Interviewer: How does a small protein cover a surface where greasy helix faces lie beside charged side chains and polar backbone?

Designer: That is the problem at this site on the electron transfer flavoprotein small subunit from Actinomycetes. Burying nonpolar groups is favorable, but polar groups stripped of water need new partners. All the structures and outcomes we discuss are computed, and none is measured.

Interviewer: The target sequence is: MTIAAALKLVDLRPDIDPLTGTVRLRHRRATHTLGVSPADMAALETALRIGEAWGQEVVAVSVGPPEAAEILRDALSVGATRAVRVELPTAGPHGSAGSSTVAAALASVLKPAGPAPAGVVVCGNASTDRGSGAVPAFLADELGAAQALGLVSLEARGPDGSRELRAVRRLDGGRREVLRVPTPAVVSVEAGVARLRRAPLEAMLERGSLSVETALAPAPRDGFSGFPQRPGPFRPRPRALPAPDPAASARQRALALVSVTMRGAPRIVTATPEEAAEELLAYLRETGHLPPDTGRR

The starting minibinder, 85 residues long, is: SERERILRGFRIVLFLMNNALSEILARDDPDNEEMIRFLIEFLREIIRRLGITPEEVRRLARIVARTSGNGFEEEFLEFVEEVLS

Here is the predicted structure of the unmutated complex.
Amino acid sequence: MTIAAALKLVDLRPDIDPLTGTVRLRHRRATHTLGVSPADMAALETALRIGEAWGQEVVAVSVGPPEAAEILRDALSVGATRAVRVELPTAGPHGSAGSSTVAAALASVLKPAGPAPAGVVVCGNASTDRGSGAVPAFLADELGAAQALGLVSLEARGPDGSRELRAVRRLDGGRREVLRVPTPAVVSVEAGVARLRRAPLEAMLERGSLSVETALAPAPRDGFSGFPQRPGPFRPRPRALPAPDPAASARQRALALVSVTMRGAPRIVTATPEEAAEELLAYLRETGHLPPDTGRR
Amino acid sequence: SERERILRGFRIVLFLMNNALSEILARDDPDNEEMIRFLIEFLREIIRRLGITPEEVRRLARIVARTSGNGFEEEFLEFVEEVLS
Repeated sequence: MTIAAALKLVDLRPDIDPLTGTVRLRHRRATHTLGVSPADMAALETALRIGEAWGQEVVAVSVGPPEAAEILRDALSVGATRAVRVELPTAGPHGSAGSSTVAAALASVLKPAGPAPAGVVVCGNASTDRGSGAVPAFLADELGAAQALGLVSLEARGPDGSRELRAVRRLDGGRREVLRVPTPAVVSVEAGVARLRRAPLEAMLERGSLSVETALAPAPRDGFSGFPQRPGPFRPRPRALPAPDPAASARQRALALVSVTMRGAPRIVTATPEEAAEELLAYLRETGHLPPDTGRR
Repeated sequence: SERERILRGFRIVLFLMNNALSEILARDDPDNEEMIRFLIEFLREIIRRLGITPEEVRRLARIVARTSGNGFEEEFLEFVEEVLS
């Protein structure tokens, strides 16, 4: 039973003037920065953890334009085994897909007879609901799957028992409820559920050769054409995931950007530039990217 | 040769620097100047430890900038010149 993570390409950081609220261009930047929402990053990490706990493959899927292939390559870099971009045949210049159309497109790939069938689908909650809050619910209906939405915690049972998910959902008034979610299931998670792992160096270096599959979805069902979030004439490639912790200091955030996740990797919590350089060079020597240190440093 | 391996490893370092700089600039972090200053000091230390000449740094940086495709090629090359200044 494969685990799926549903990811949406979104504009993360429009350049907005804080005094007027209008979009402004600072440094020749495109007006859009494309990427994956924090909730979708948490969904991907959650799917990877379930796959690890059950010994199952993880497929990343996205309904979106060709630019969505970049976020799918990022998903492959962090451990997804397959990535599928679902193309809508009638996503013309005048509209975006509604929730039922997006859900049908996802279902066409993820259903048992589809090219990448999945028994558990993990979606991001808050960020994927921009203007269409119903995609996970429609998808559960399309798949005939159980649904559990708005989760603050999601854990898999081990492979030695029934394959069930233990979930926690926040209720009004700060209360929580514990749910046992049977498979097949569609779930949605809040951004705080998990922090997405960083790609290992080798995966980052090989990213351009990672293969993203394309599937053509059936024609849209609902006919609604909302305002498109179409990439402009010039857009940078989506960034590698994840972003540094915004609560950390500027030095810690810079350090995180130059640190890589490695097998047995050093944990660089605080470091001077000199200490960080020493650790990176040692790693590159250990992995064969630099010649060995000949005993003089 | 050993020199070729050192330059290959240094190209990986430049790849990491290009990625880090592009993430800083694309996110427009209010602490961008401090973060970039850290990256400058970091890269200067690596250049010193590996014995990379300014000419080698510029040559490899142009290769990395052209192959990155992230839309910040000019900014990366300006960053490299600041490192070498």

How do they meet?

Designer: Mainly through the binder's first two helices, which lie against target residues such as Leu257, Val258 and Leu280. Every residue we mention with a number above 100 is the target's, and the rest are the binder's. Each mutant is compared with the parent sequence, the best design so far.

Interviewer: What does F15R/G69L do?

Designer: It comes out far ahead in the prediction and becomes the parent sequence. The pose shifts. In helix 1, Phe15 lies against the target's Met204 and Leu205, whereas Arg15 forms a salt bridge with Asp141, as Arg11 now does too. Loop residue Gly69 has no steady contact, but Leu69 touches Pro182 and makes a backbone hydrogen bond with Gln147. Charge pairing plausibly helps, though neither mutation can be credited alone.

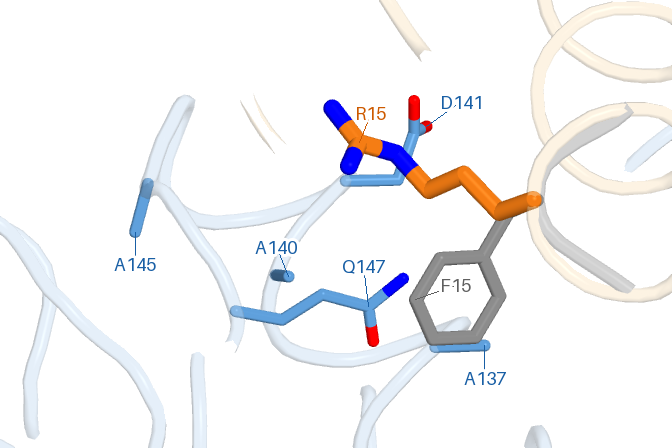
F15R near target Ala137, Asp141 and Gln147, with the old binder laid onto the new pose, the old side chain gray, the new one orange and target residues blue. Here and below, any dashes link polar atoms that lie close in one sampled model; only those that persist from model to model count as bonds in the text.

Interviewer: And R5M/A26R?

Designer: This mutant is predicted to improve binding, and both helix 1 mutations are kept. Position 5 gives up a salt bridge with the target's Asp222, but methionine extends its contact from Pro291 back to Gly288. Arg26 retains alanine's backbone hydrogen bond with Asp172, adds one to the Arg170 backbone and leans on Leu171. These gains may outweigh its closeness to the positive Arg169.

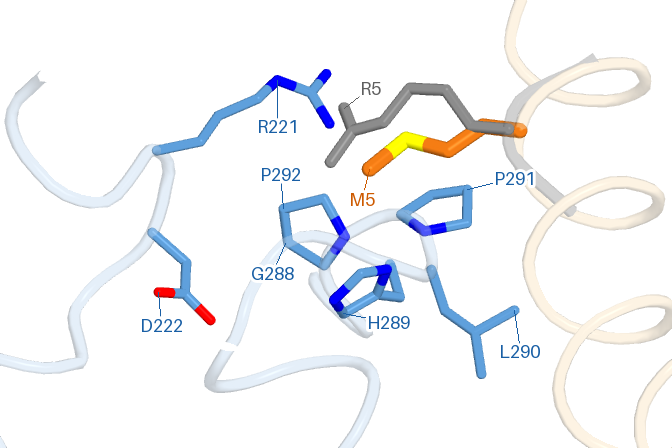
R5M with target Asp222 and the stretch from Gly288 to Pro292.

Interviewer: How about M17H/M35Q?

Designer: It ranks far worse, so the parent sequence stays. His17 in helix 1 loses methionine's contact with the target's Val258. Gln35 in helix 2 keeps Ala250 and Ala254 but loses Arg253. Polar replacements probably suit this largely nonpolar patch poorly.

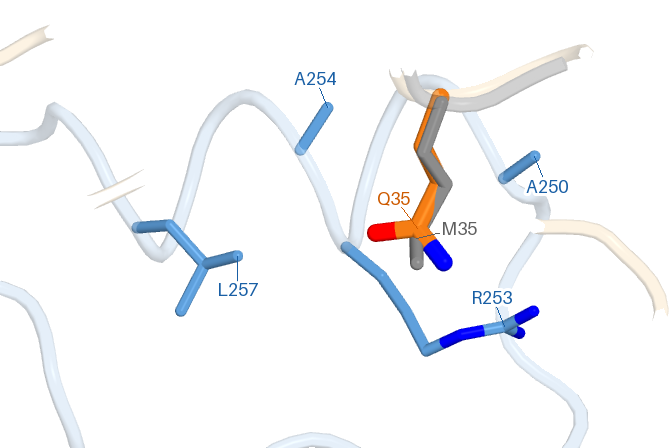
M35Q beside target Ala250, Arg253, Ala254 and Leu257.

Interviewer: What happens with R27W/E45G?

Designer: It is expected to be a weaker binder and is dropped. Trp27, at the end of helix 1, adds the target's Leu171 to an existing Asp172 contact. Gly45 removes a like-charge pairing with Glu274, but also most contact with Glu274 and Ala277. Glycine may loosen helix 2 as well.

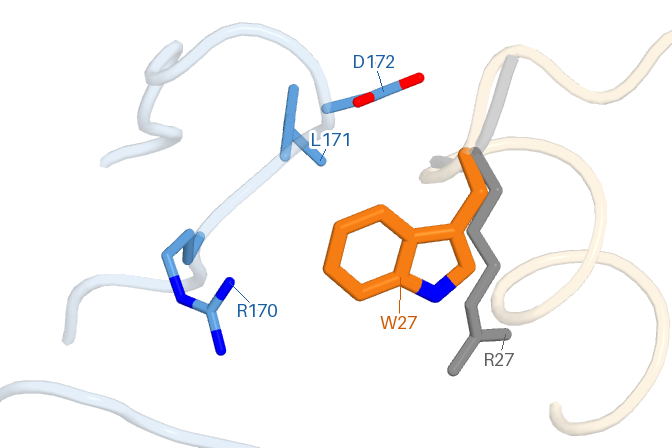
R27W with target Arg170, Leu171 and Asp172.

Interviewer: Where does R15Q/D28E land?

Designer: Far behind in the prediction. Neutral Gln15 touches the target's Ala137 but has no salt bridge with Asp141. In the binder's loop, Glu28 loses the bridge that Asp28 makes with Arg175, while remaining near the negative Asp172. Losing these charge pairs is a likely cause.

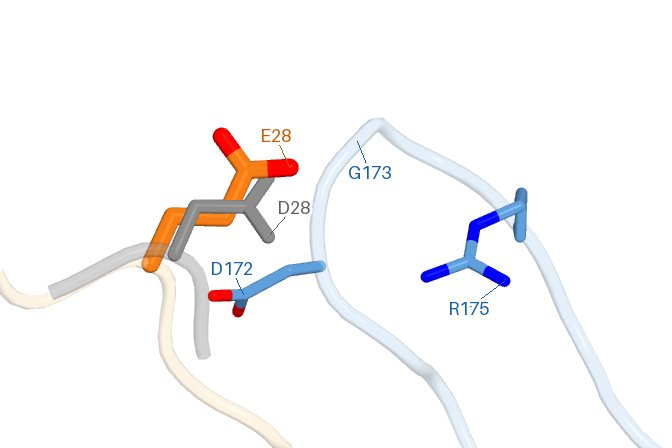
D28E near target Asp172, Gly173 and Arg175.

Interviewer: What about I6V/R11Y?

Designer: This helix 1 pair is predicted to be strongly deleterious. Val6 touches the target's Pro291, as isoleucine does. Tyr11 rests against Asp141 and Phe227 but cannot replace arginine's salt bridge with Asp141. I suspect the lost charge, although the smaller valine could contribute.

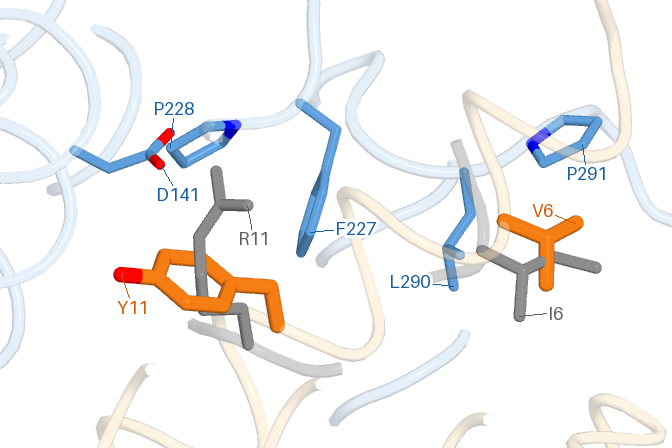
R11Y and I6V with target Asp141, Phe227 and Pro291.

Interviewer: And E2S/A20V?

Designer: It ranks far worse. At the start of helix 1, Ser2 only grazes the target's Pro291, which glutamate contacts. Further along, Val20 keeps alanine's Leu257 contact and adds Ser132, but Leu16 loses Leu280 and Met17 loses Val258. The branched valine may hold the helix away from its partners.

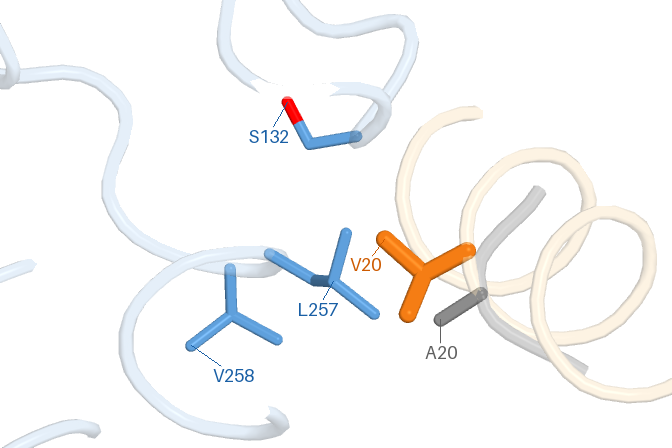
A20V among target Ser132, Leu257 and Val258.

Interviewer: How does R26H/D31E fare?

Designer: It is predicted to impair binding. His26 keeps the backbone hydrogen bond with the target's Asp172 but loses arginine's contacts with Arg170 and Leu171. Loop residue Glu31 preserves aspartate's salt bridge with Arg253 and its Ala250 contact, so position 26 seems the likelier cause.

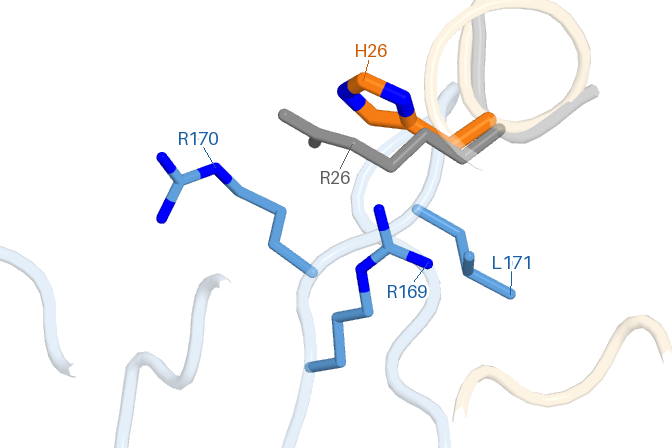
R26H beside target Arg169, Arg170 and Leu171.

Interviewer: What does S22D/R26N give?

Designer: A mutant that comes out behind in the prediction. In helix 1, Asp22 turns serine's hydrogen bond with the target's Arg169 into a salt bridge, but Glu23 loses its own bridge to that arginine. The short Asn26 hardly reaches the stretch from Arg169 to Asp172. One charge pair seems merely to replace another while the Arg26 contacts fade.

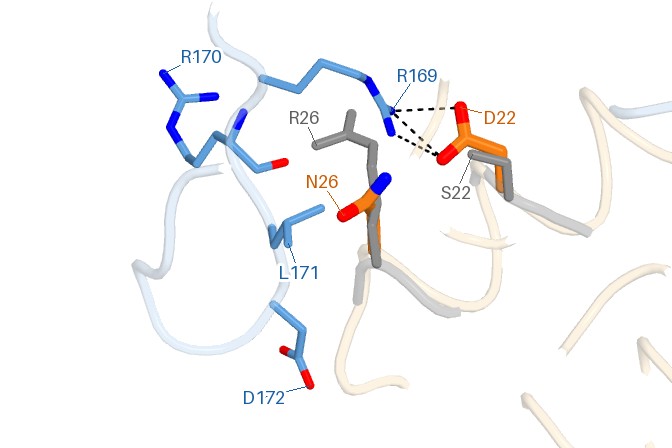
R26N and S22D with target Arg169, Arg170, Leu171 and Asp172.

Interviewer: And E2L/R26K?

Designer: It is expected to be a much weaker binder. Leu2 still contacts the target's Pro291. Lys26 retains the charge and the Leu171 and Asp172 contacts, but not the hydrogen bond to the Arg170 backbone, and Glu23 again loses its salt bridge. Arginine's guanidinium group may offer more than charge, though the contacts don't explain why this mutant falls so far.

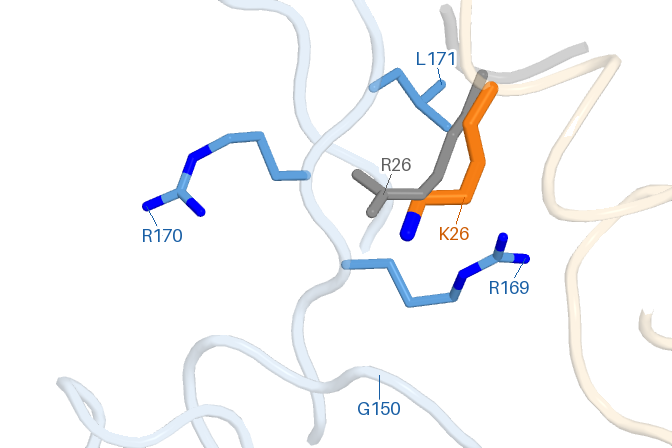
R26K near target Gly150, Arg169, Arg170 and Leu171.

Interviewer: What happens with R15K/L16F?

Designer: It is predicted to impair binding severely. Lys15 touches the target's Asp141 without forming arginine's salt bridge. Its neighbor Phe16 adds Ala137 and Phe138 to leucine's contacts with Ala134 and Leu280. Lysine may place its charge poorly, or the ring may crowd the site. This mutant cannot separate the two.

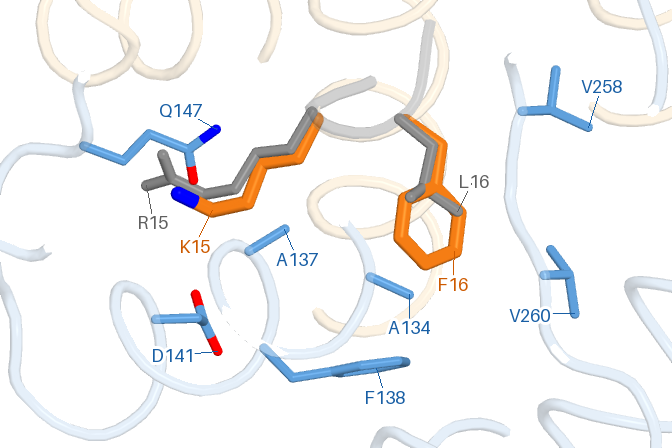
L16F and R15K with target Ala134, Ala137, Phe138 and Asp141.

Interviewer: How about G9Q/A20D?

Designer: This one ranks far worse. In helix 1, Gly9 only brushes the target, while Gln9 lies against His289 and Leu290, and nearby Met5 and Ile12 lose contacts with that loop. Asp20 still meets Leu257, but now sets a charge against a greasy side chain. Crowding and the cost of dehydrating a carboxylate are both plausible.

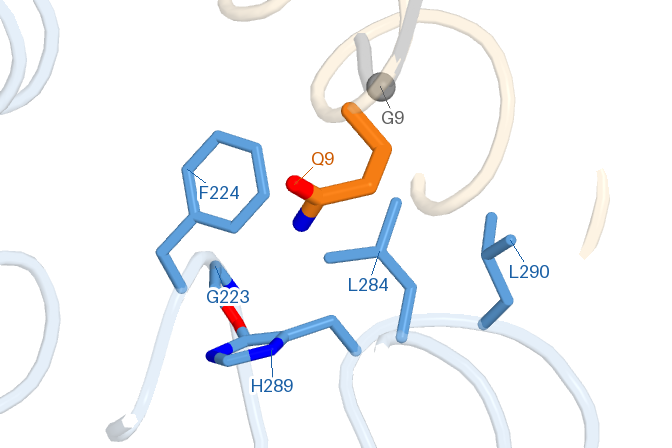
G9Q near target Leu284, His289 and Leu290.

Interviewer: What about T67S/F72Y?

Designer: The pair is predicted to be beneficial and joins the parent sequence. Ser67 in helix 3 keeps threonine's backbone hydrogen bond with the target's Gln147. Loop residue Tyr72 keeps phenylalanine's Leu171 contact and adds hydrogen bonds to the backbone and side chain of Asp172. Meanwhile, Arg26 loses its backbone bond with Asp172 and gains a salt bridge with Glu190. The new hydroxyl is a plausible explanation, but no mutant isolates it.

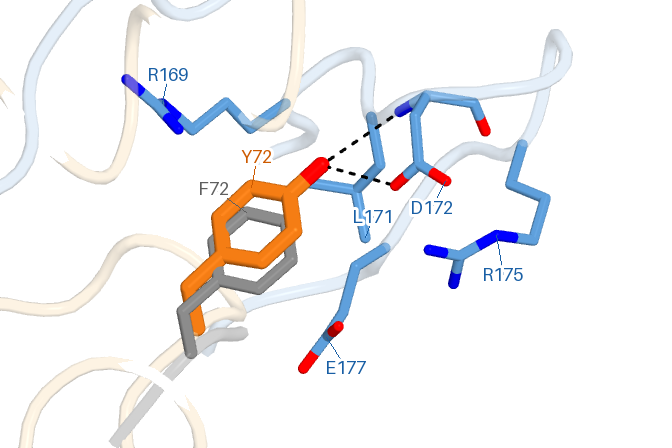
F72Y with target Arg169, Leu171, Asp172, Arg175 and Glu177.

Interviewer: And F42Y/Y72V?

Designer: It comes out far behind the new parent sequence in the prediction. Val72 has no steady contact, forfeiting the target's Leu171 and Asp172. Tyr42 in helix 2 keeps phenylalanine's contacts with Val258, Ala276, Ala277 and Leu280 and adds Leu255, but brings a hydroxyl into nonpolar surroundings. Either change could be costly.

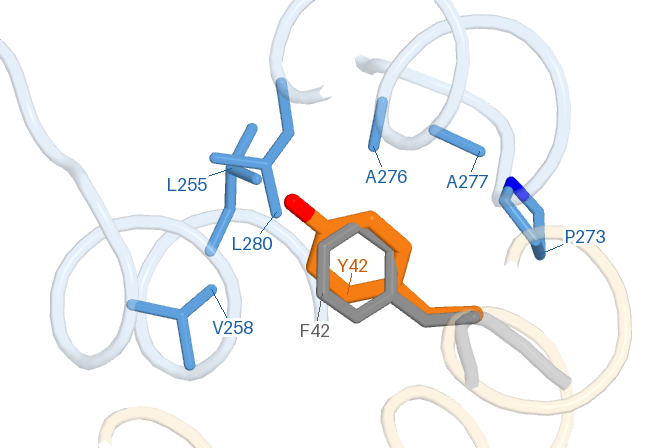
F42Y among target Leu255, Val258, Ala276, Ala277 and Leu280.

Interviewer: How does E34N/R49Y fare?

Designer: It is predicted to be strongly deleterious. Both positions are in helix 2, and the pose shifts. Asn34 loses glutamate's contact with the target's Ala247. Arg49 lies against Glu278 and Leu281, whereas Tyr49 meets Arg230, Phe234 and Pro273. Helix 1 also loses contacts with Leu280 and Arg169, which suggests a disturbance well beyond the mutated positions.

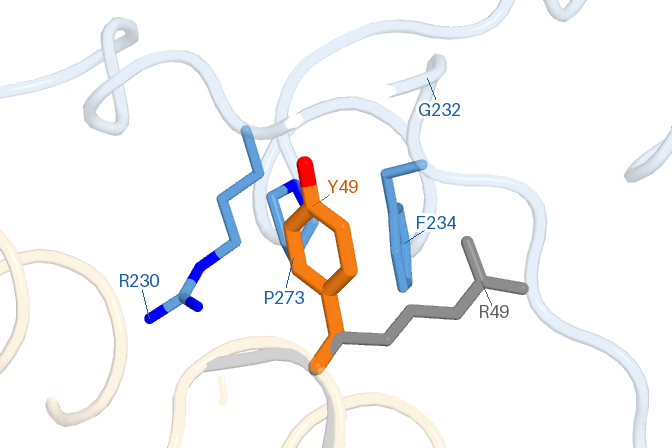
R49Y near target Arg230, Phe234 and Pro273, with the old binder laid onto the new pose.

Interviewer: Which design ranks best overall?

Designer: The one carrying R5M/F15R/A26R/T67S/G69L/F72Y. It ranks far better than the start, and its interface is predicted with confidence. Its sequence is: SEREMILRGFRIVLRLMNNALSEILRRDDPDNEEMIRFLIEFLREIIRRLGITPEEVRRLARIVARSSLNGYEEEFLEFVEEVLS

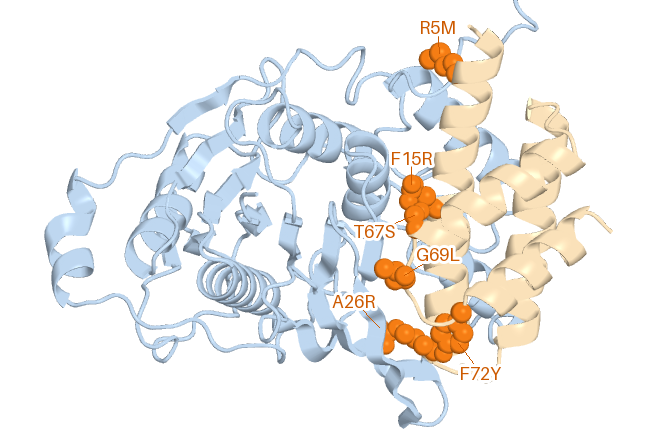
The whole final complex, with the target pale blue, the binder pale orange and side chains that differ from the start as orange spheres.

Interviewer: So what does this target want from a binder?

Designer: Since the mutations come in pairs, preferences at single positions are inferences. The predictions favor nonpolar side chains against the target's helices: Leu16, Met17, Met35 and Phe42, with a small Ala20 beside Leu257. Along the target loop from Gly288 to Pro291, they favor Met5 and Ile6, with little bulk at position 9.

Around those patches, they favor well-placed polar groups. That means arginines at 11 and 15 for the target's Asp141, arginine at 26 near Leu171 and Glu190, and tyrosine at 72 for Leu171 and Asp172. The best model also pairs Glu23 with Arg169, and the backbones of Ser67 and Leu69 with Gln147.

The predictions argue against replacing those arginines, even with lysine, adding polarity to the nonpolar face, enlarging positions 9 and 20, or giving up the helix 2 contacts of Glu34, Glu45 and Arg49.